# Engineering a nanobody against a DUF4878 domain-containing protein

The target was the DUF4878 domain-containing protein of *Thiorhodococcus drewsii*.

Target sequence: MMSRIKYGVVSLLMCGLTACSDGPADTAEQFLFELSHCNFENAKKLSTDLTGQMIDVMKMTGFPCDPNAEFEIVEKKIDGYQAVVSFREGTNKDSELQVIHLVKHDGVWKVNEQKR

Starting nanobody, numbered sequentially along the chain: QVQLQESGGGLVQAGGSLRLSCAASGSDFDIDLVTWYRQAPGKQREWVATMMGSIPMGYASSVEGRFTLSRDNAKNTVYLQMNSLKPEDTAVYYCNLYSDGRDYWGQGTQVTVSS

A model of the two together, with the target as the first chain:
Amino acid sequence: MMSRIKYGVVSLLMCGLTACSDGPADTAEQFLFELSHCNFENAKKLSTDLTGQMIDVMKMTGFPCDPNAEFEIVEKKIDGYQAVVSFREGTNKDSELQVIHLVKHDGVWKVNEQKR
Amino acid sequence: QVQLQESGGGLVQAGGSLRLSCAASGSDFDIDLVTWYRQAPGKQREWVATMMGSIPMGYASSVEGRFTLSRDNAKNTVYLQMNSLKPEDTAVYYCNLYSDGRDYWGQGTQVTVSS
């Protein structure tokens, strides 16, 4: 298996879908996968409640699915119950790094993009 | 009270660039979701791009590769960089901000691309 393959996808063999909550990078990668495939209920399960409400609003905007979208996790930074995961979309080397914010709640990392 | 201001529109020749801004004013206003729409004369309003929190979620196929979302949290402002503009990009561009269960709309900014 090549090192450039999505971490969440590669980890499926070792931990399965429900067990891929080992770290914030795994959560972030699974979240991006679920969103790109229009699996909004699965993406919400990986998110805080307030971020899940944002997903409900977003899906009404005309946002299209792109099941061919690929994401590369580049870096993670963990500070206690908070994490920031950096990622790049696609194979375009000129793609800017994007970040995803996560919080740990009851031992589980969840995406938290609500800024309150 | 939150006030929303779009800016950066104007007249530009085909192949040119513009950067639209969507700025929210008001203390403690957080931008949760940003959506850009556009409406050309006689056409329905169309989705252009969406940013959820800090994540650019996607672009309409007609603008992908040419338009880029970004944000500046210190200024509570979201930007739409529009490159390689075409006459078919001519429209009024609207910013919709979602915050704390509520939608906010600006008045729109006109973009006109001449050949």

Every structure and effect described here was computed from a prediction of the interface, and none was measured.

## CDR2 and the neighbouring loops

The first mutant carried two swaps in the binder's CDR2, threonine 50 to isoleucine and proline 56 to arginine. Thr50 had only grazed target Met58 and Thr61, while Pro56 lay against target Gln98. The mutant was predicted to outperform the starting design and became the parent for further swaps. Ile50 packed against target Met58, Thr61 and Phe63, and Arg56 formed a salt bridge with target Glu96 and a backbone hydrogen bond to Gln98. Fuller nonpolar packing, the new polar links, or both could explain the gain.

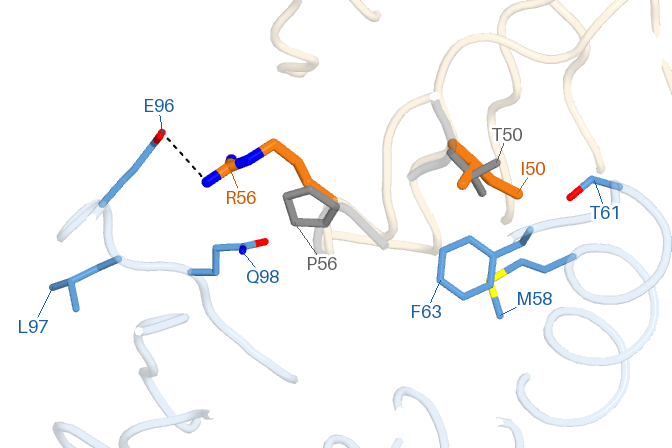
Threonine 50 to isoleucine and proline 56 to arginine, with old side chains in gray, new ones in orange, and target residues, including Met58, Phe63 and Glu96, in blue. Dashes in these pictures mark polar contacts in a single prediction; the discussion ignores those that don't recur across predictions.

Glycine 58 to aspartate altered a CDR2 residue that brushed target Phe63. The swap greatly impaired predicted binding. No reliable pose emerged, but a charged side chain may have been hard to accommodate beside the aromatic ring.

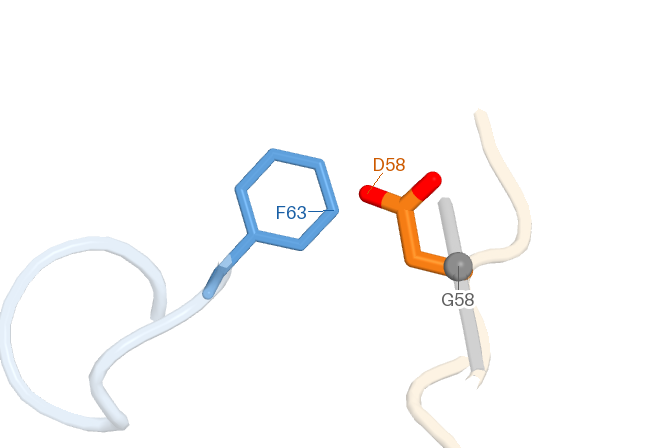
Glycine 58 to aspartate, overlaid on the parent's pose beside target Phe63.

In CDR1, aspartate 30 to glycine removed a side chain that rested on target Lys115. When it was introduced, predicted binding was essentially unchanged, and the parent was kept. Gly30 scarcely reached the lysine, but binder Asp100 formed a salt bridge with it, perhaps compensating.

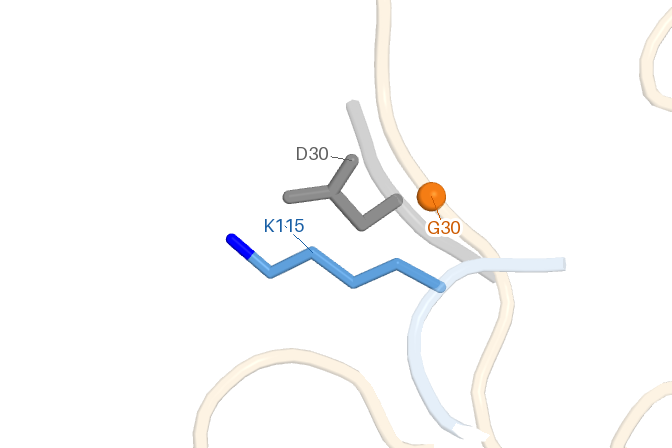
Aspartate 30 to glycine, with target Lys115.

Arginine 56 to asparagine replaced the residue that paired with target Glu96 and bonded to Gln98. The mutant was predicted to perform like the parent, and arginine stayed. Asn56 kept only the backbone hydrogen bond to target Gln98, suggesting that the salt bridge was dispensable.

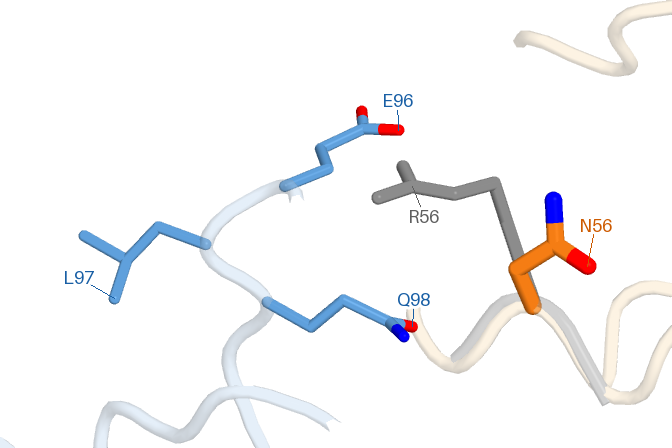
Arginine 56 to asparagine, with target Glu96, Leu97 and Gln98.

Aspartate 32 to isoleucine in CDR1 was combined with tyrosine 98 to tryptophan in CDR3. Asp32 had touched target Met54 and Gln114 and hydrogen-bonded to the Lys115 backbone, while Tyr98 lay on target Met54 and Val57. The pair severely impaired modelled binding. Trp98 added contact with target Gln53, but Ile32 merely skimmed target Met54, and binder Met52 lost target Ile55. The missing hydrogen bond may have contributed, although neither swap was tested alone.

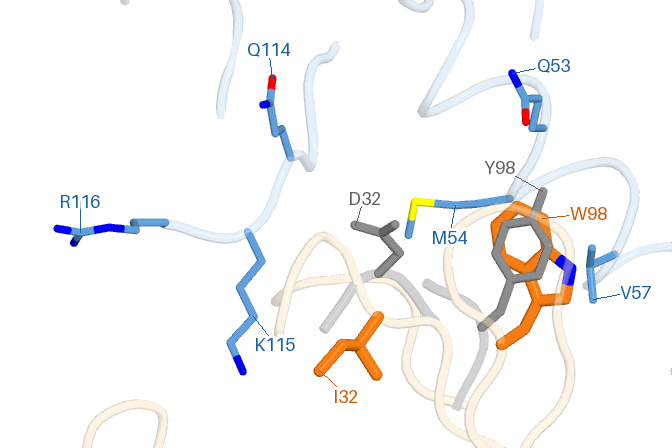
Aspartate 32 to isoleucine and tyrosine 98 to tryptophan, with target Gln53, Met54, Val57, Gln114 and Lys115.

## The tip of CDR2 and its surroundings

Isoleucine 31 to valine accompanied methionine 52 to threonine. Ile31, in CDR1, had grazed target Arg116, whereas Met52 nestled against target Phe31, Met54 and Ile55. When both swaps entered the parent, predicted binding was greatly weakened, and no dependable pose remained. The short, polar threonine plausibly failed to fill the nonpolar site, though the valine may have shared the blame.

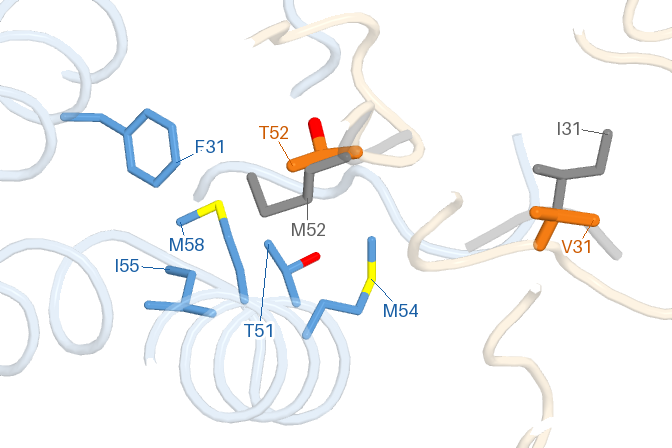
Methionine 52 to threonine and isoleucine 31 to valine, overlaid on the parent's pose with target Phe31, Met54 and Ile55.

Serine 54 to proline changed a residue that hydrogen-bonded to target His101, Glu113 and the Val99 backbone, and also to Glu113 through its own backbone. The mutant was predicted to fall far below the parent. Pro54 leaned on target Val99 and His101 without those bonds, and binder Met52 traded target Ile55 for Glu113. Proline has neither a hydroxyl nor a backbone NH to donate, which probably explained the loss.

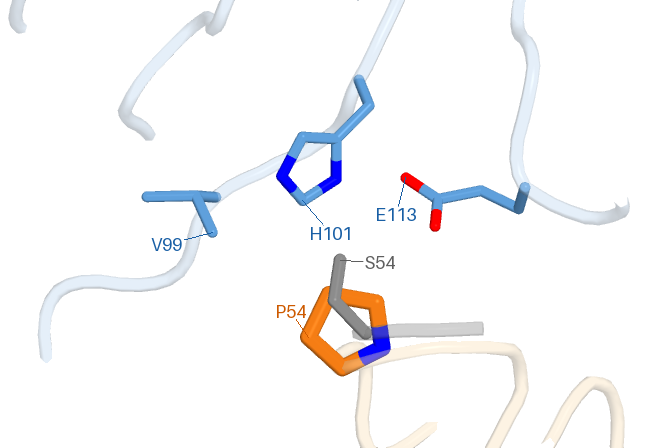
Serine 54 to proline, with target Val99, His101 and Glu113.

Isoleucine 55 to asparagine replaced a side chain packed against target Ile100 and Glu113. The swap sharply reduced predicted binding, and the nanobody could not be placed with confidence. A polar amide was presumably a poor partner for target Ile100.

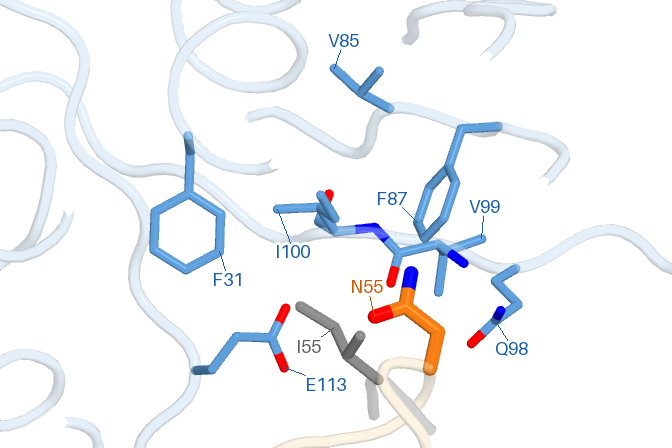
Isoleucine 55 to asparagine, overlaid on the parent's pose with target Phe87, Ile100 and Glu113.

Glycine 53 to asparagine added a side chain where the loop lightly touched target Met54, Glu113 and Arg116. With this swap in the parent, computed binding was weakened. Asn53 hydrogen-bonded to target Glu113, but binder Ser54 lost its bond to target His101 and its backbone bond to Glu113, and binder Met52 left target Ile55. The added bulk seemed to disturb its neighbours.

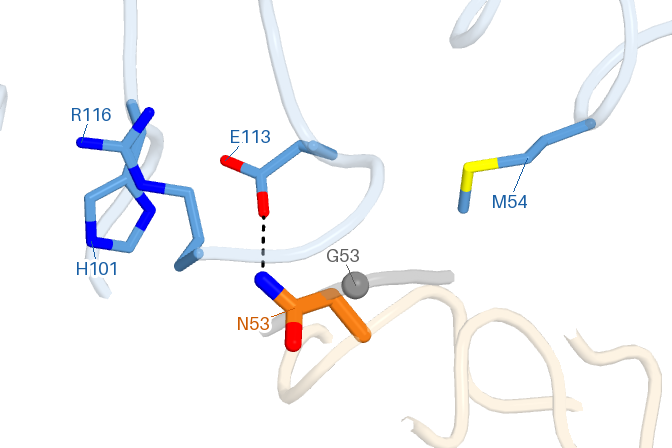
Glycine 53 to asparagine, with target Met54, His101, Glu113 and Arg116.

Aspartate 32 to methionine revisited the CDR1 contact with target Met54, Gln114 and the Lys115 backbone. The mutant was predicted to underperform the parent. Met32 retained only target Met54, and a new hydrogen bond from binder Tyr98 to target Gln53 apparently did not compensate. Position 32 seemed to favor a hydrogen bond acceptor such as carboxylate over a nonpolar chain.

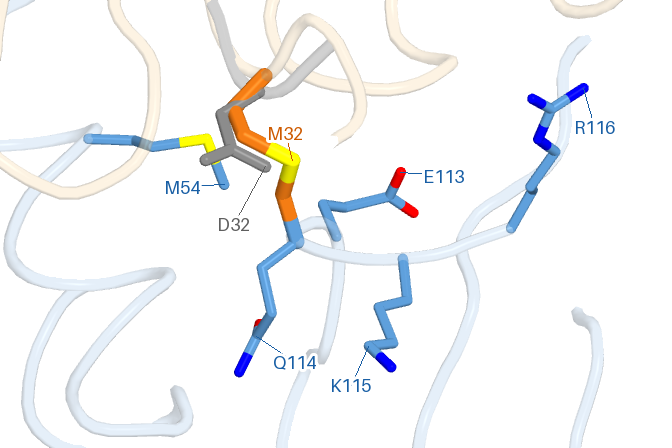
Aspartate 32 to methionine, with target Met54, Gln114 and Lys115.

Serine 54 to histidine came with tyrosine 98 to tryptophan. The serine had bonded to target Val99, His101 and Glu113, and the tyrosine had covered target Met54 and Val57. Together the swaps greatly impaired expected binding. His54 lay against target Val99 and His101 but kept only its backbone bond to Glu113. Trp98 again reached target Gln53, and binder Met52 lost target Ile55. Removing the serine hydroxyl was a likely cause, though the tryptophan could not be excluded.

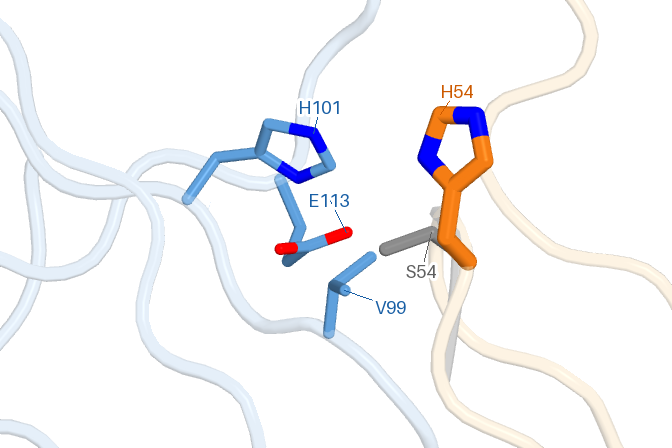
Serine 54 to histidine, with target Val99, His101 and Glu113.

Isoleucine 31 to leucine was paired with methionine 57 to lysine. Ile31 had skimmed target Arg116, while Met57 sat on target Leu35, Met58 and Phe63. When the pair was introduced, predicted binding fell steeply. Leu31 made no lasting contact, and Lys57 only brushed target Phe63 and Glu96. Other contacts shifted, with binder Met52 losing target Phe31 and binder Ser54 its bond to target His101. A charge on the nonpolar patch was the likelier of the two causes.

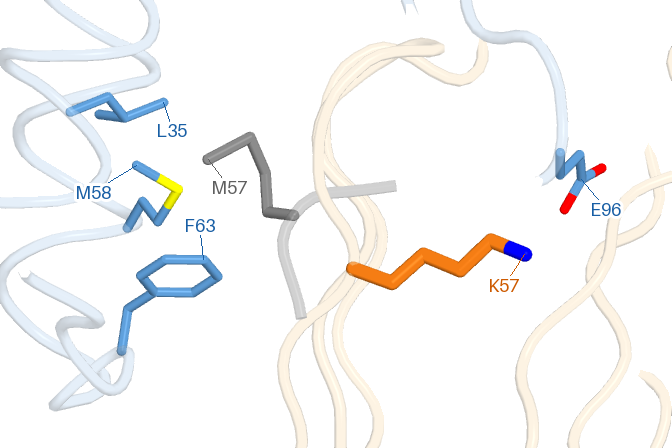
Methionine 57 to lysine, with target Leu35, Met58, Phe63 and Glu96.

Serine 54 to phenylalanine again removed the hydroxyl facing target Val99, His101 and Glu113. The mutant was modelled as a weaker binder than the parent. Phe54 packed against target His101 and Lys115 and preserved the backbone bond to Glu113, but ring packing apparently could not replace the side-chain hydrogen bonds.

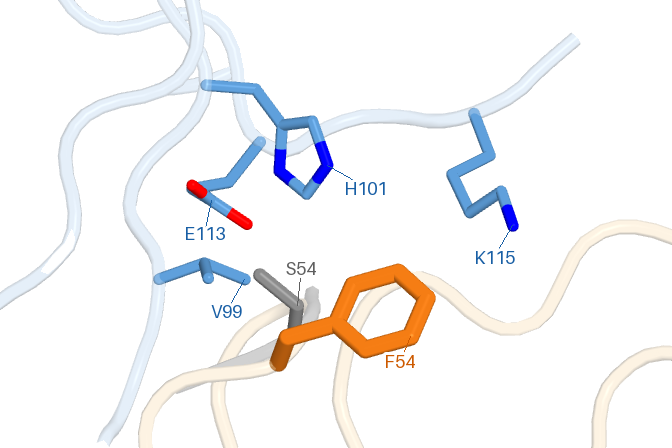
Serine 54 to phenylalanine, with target Val99, His101, Glu113 and Lys115.

Isoleucine 50 to proline was joined by glycine 53 to lysine. Ile50 had rested on target Met58, Thr61 and Phe63, and Gly53 had grazed target Met54, Glu113 and Arg116. The swaps badly impaired predicted binding and left no trustworthy pose. Proline may have distorted the backbone, or lysine may have crowded the loop tip.

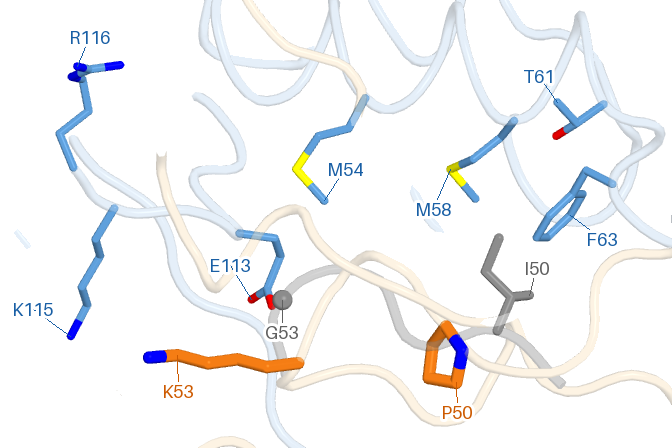
Isoleucine 50 to proline and glycine 53 to lysine, overlaid on the parent's pose with target Met54, Met58, Phe63 and Glu113.

Methionine 52 to phenylalanine changed the side chain facing target Phe31, Met54 and Ile55. When it was introduced, predicted binding improved, and this mutant became the parent. Phe52 kept those partners and added target Thr51, Met58 and Glu113, while binder Ile55 gained target Phe87. The larger, more rigid ring probably filled this mostly nonpolar site more completely.

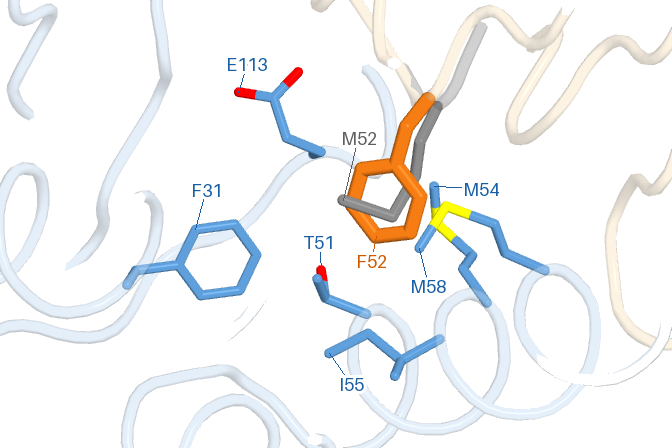
Methionine 52 to phenylalanine, with target Phe31, Thr51, Met54, Ile55, Met58 and Glu113.

Glycine 53 to serine was made in the new parent, where the glycine lightly touched target Met54 and Glu113. The mutant was predicted to underperform by a wide margin. Ser53 bonded to target Glu113, but binder Ser54 lost its backbone bond to that residue, and binder Phe52 lost target Thr51 and Glu113. Even a small side chain seemed to unsettle the loop.

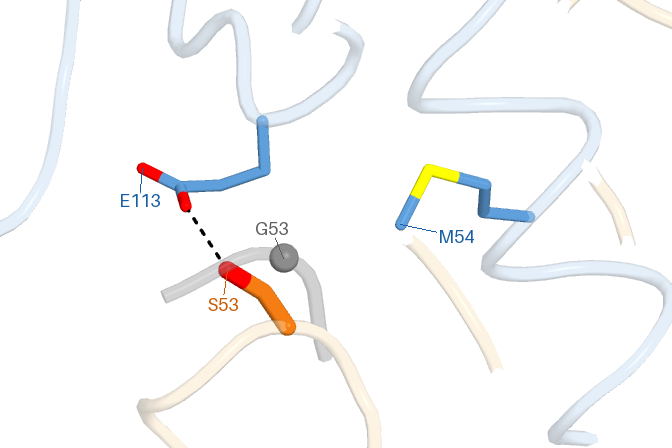
Glycine 53 to serine, with target Met54 and Glu113.

## Contacts across CDR1 and CDR2

Threonine 35 to serine trimmed a CDR1 residue that just reached target Thr61. The swap made little difference to predicted binding and was not retained. Ser35 had no stable target contact, while binder Leu33 gained target Met54. The threonine's methyl group probably contributed little.

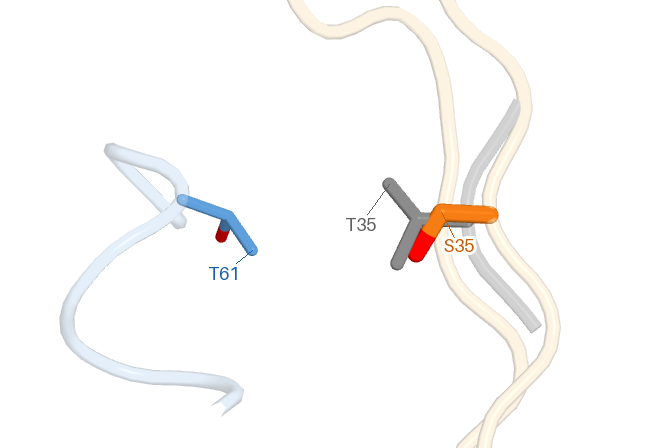
Threonine 35 to serine, with target Thr61.

Isoleucine 55 to asparagine was repeated, with the isoleucine now touching target Phe87 as well as Ile100 and Glu113. When it entered this parent, modelled binding was again greatly weakened, with no credible pose. The site appeared to need a nonpolar side chain in either background.

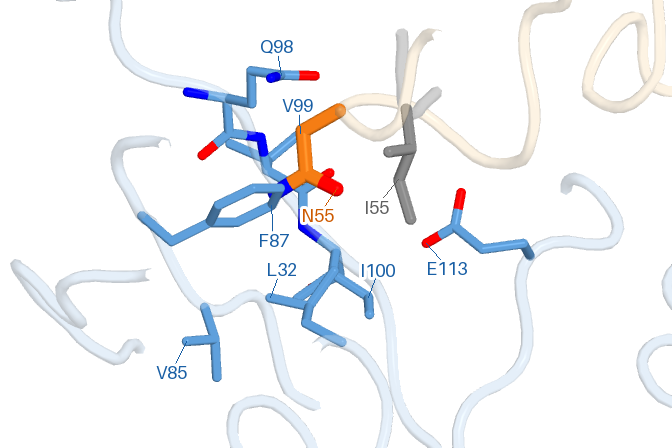
Isoleucine 55 to asparagine, overlaid on the parent's pose with target Leu32, Phe87, Ile100 and Glu113.

Aspartate 30 to serine replaced the CDR1 residue lying against target Lys115. The mutant was predicted to outperform the parent, and the swap was kept. Ser30 still touched the lysine, and binder Asp32 gained a hydrogen bond to target Gln114. Since glycine had brought no gain, losing the charge seemed insufficient by itself. Serine may also have helped position the loop.

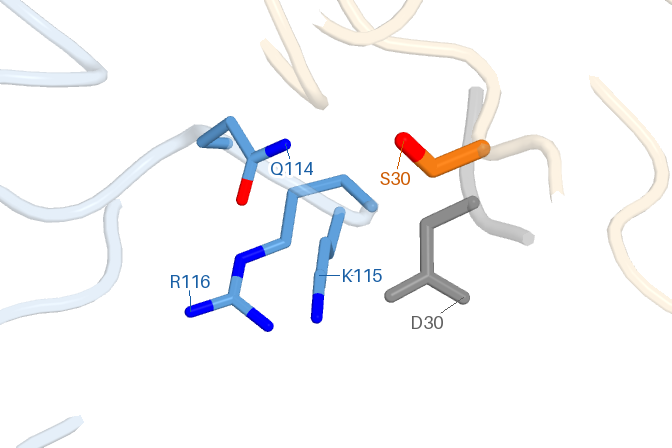
Aspartate 30 to serine, with target Gln114, Lys115 and Arg116.

## The whole interface

The best design combined aspartate 30 to serine, threonine 50 to isoleucine, methionine 52 to phenylalanine and proline 56 to arginine. Its interface was modelled with confidence, and it was predicted to bind far better than the starting nanobody.

Final sequence: QVQLQESGGGLVQAGGSLRLSCAASGSDFSIDLVTWYRQAPGKQREWVAIMFGSIRMGYASSVEGRFTLSRDNAKNTVYLQMNSLKPEDTAVYYCNLYSDGRDYWGQGTQVTVSS

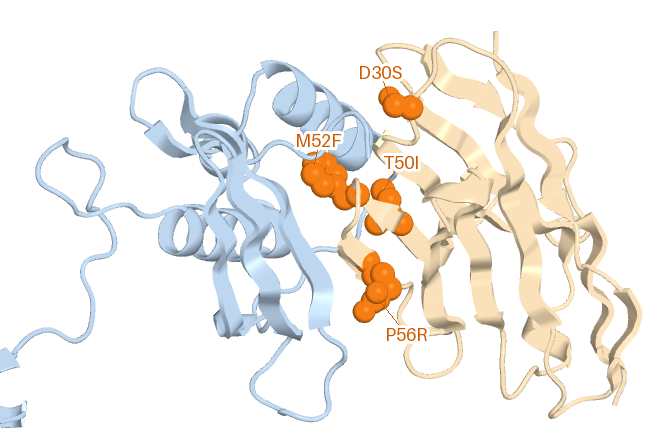
The final complex, with the target in pale blue, the binder in pale orange and the side chains that differ from the start as orange spheres.

The predictions favored an interface carried mainly by nonpolar side chains in CDR2. Binder Phe52 fitted among target Phe31, Met54, Ile55 and Met58, binder Ile55 met target Phe87 and Ile100, and binder Ile50 and Met57 covered target Met58 and Phe63. At the loop tip, they favored glycine at 53 and serine at 54, with its hydrogen bonds to target Val99 and Glu113. In CDR1, they preferred serine at 30 and aspartate at 32, facing target Gln114 and Lys115. Binder positions 35 and 56 tolerated smaller polar residues.

The predictions argued against a side chain at binder position 53, loss of the hydroxyl at 54, a polar residue at 55, a nonpolar one at 32 and aspartate at 58. Proline at 50, threonine at 52, lysine at 57 and tryptophan at 98 were also suspect, but appeared only in double mutants.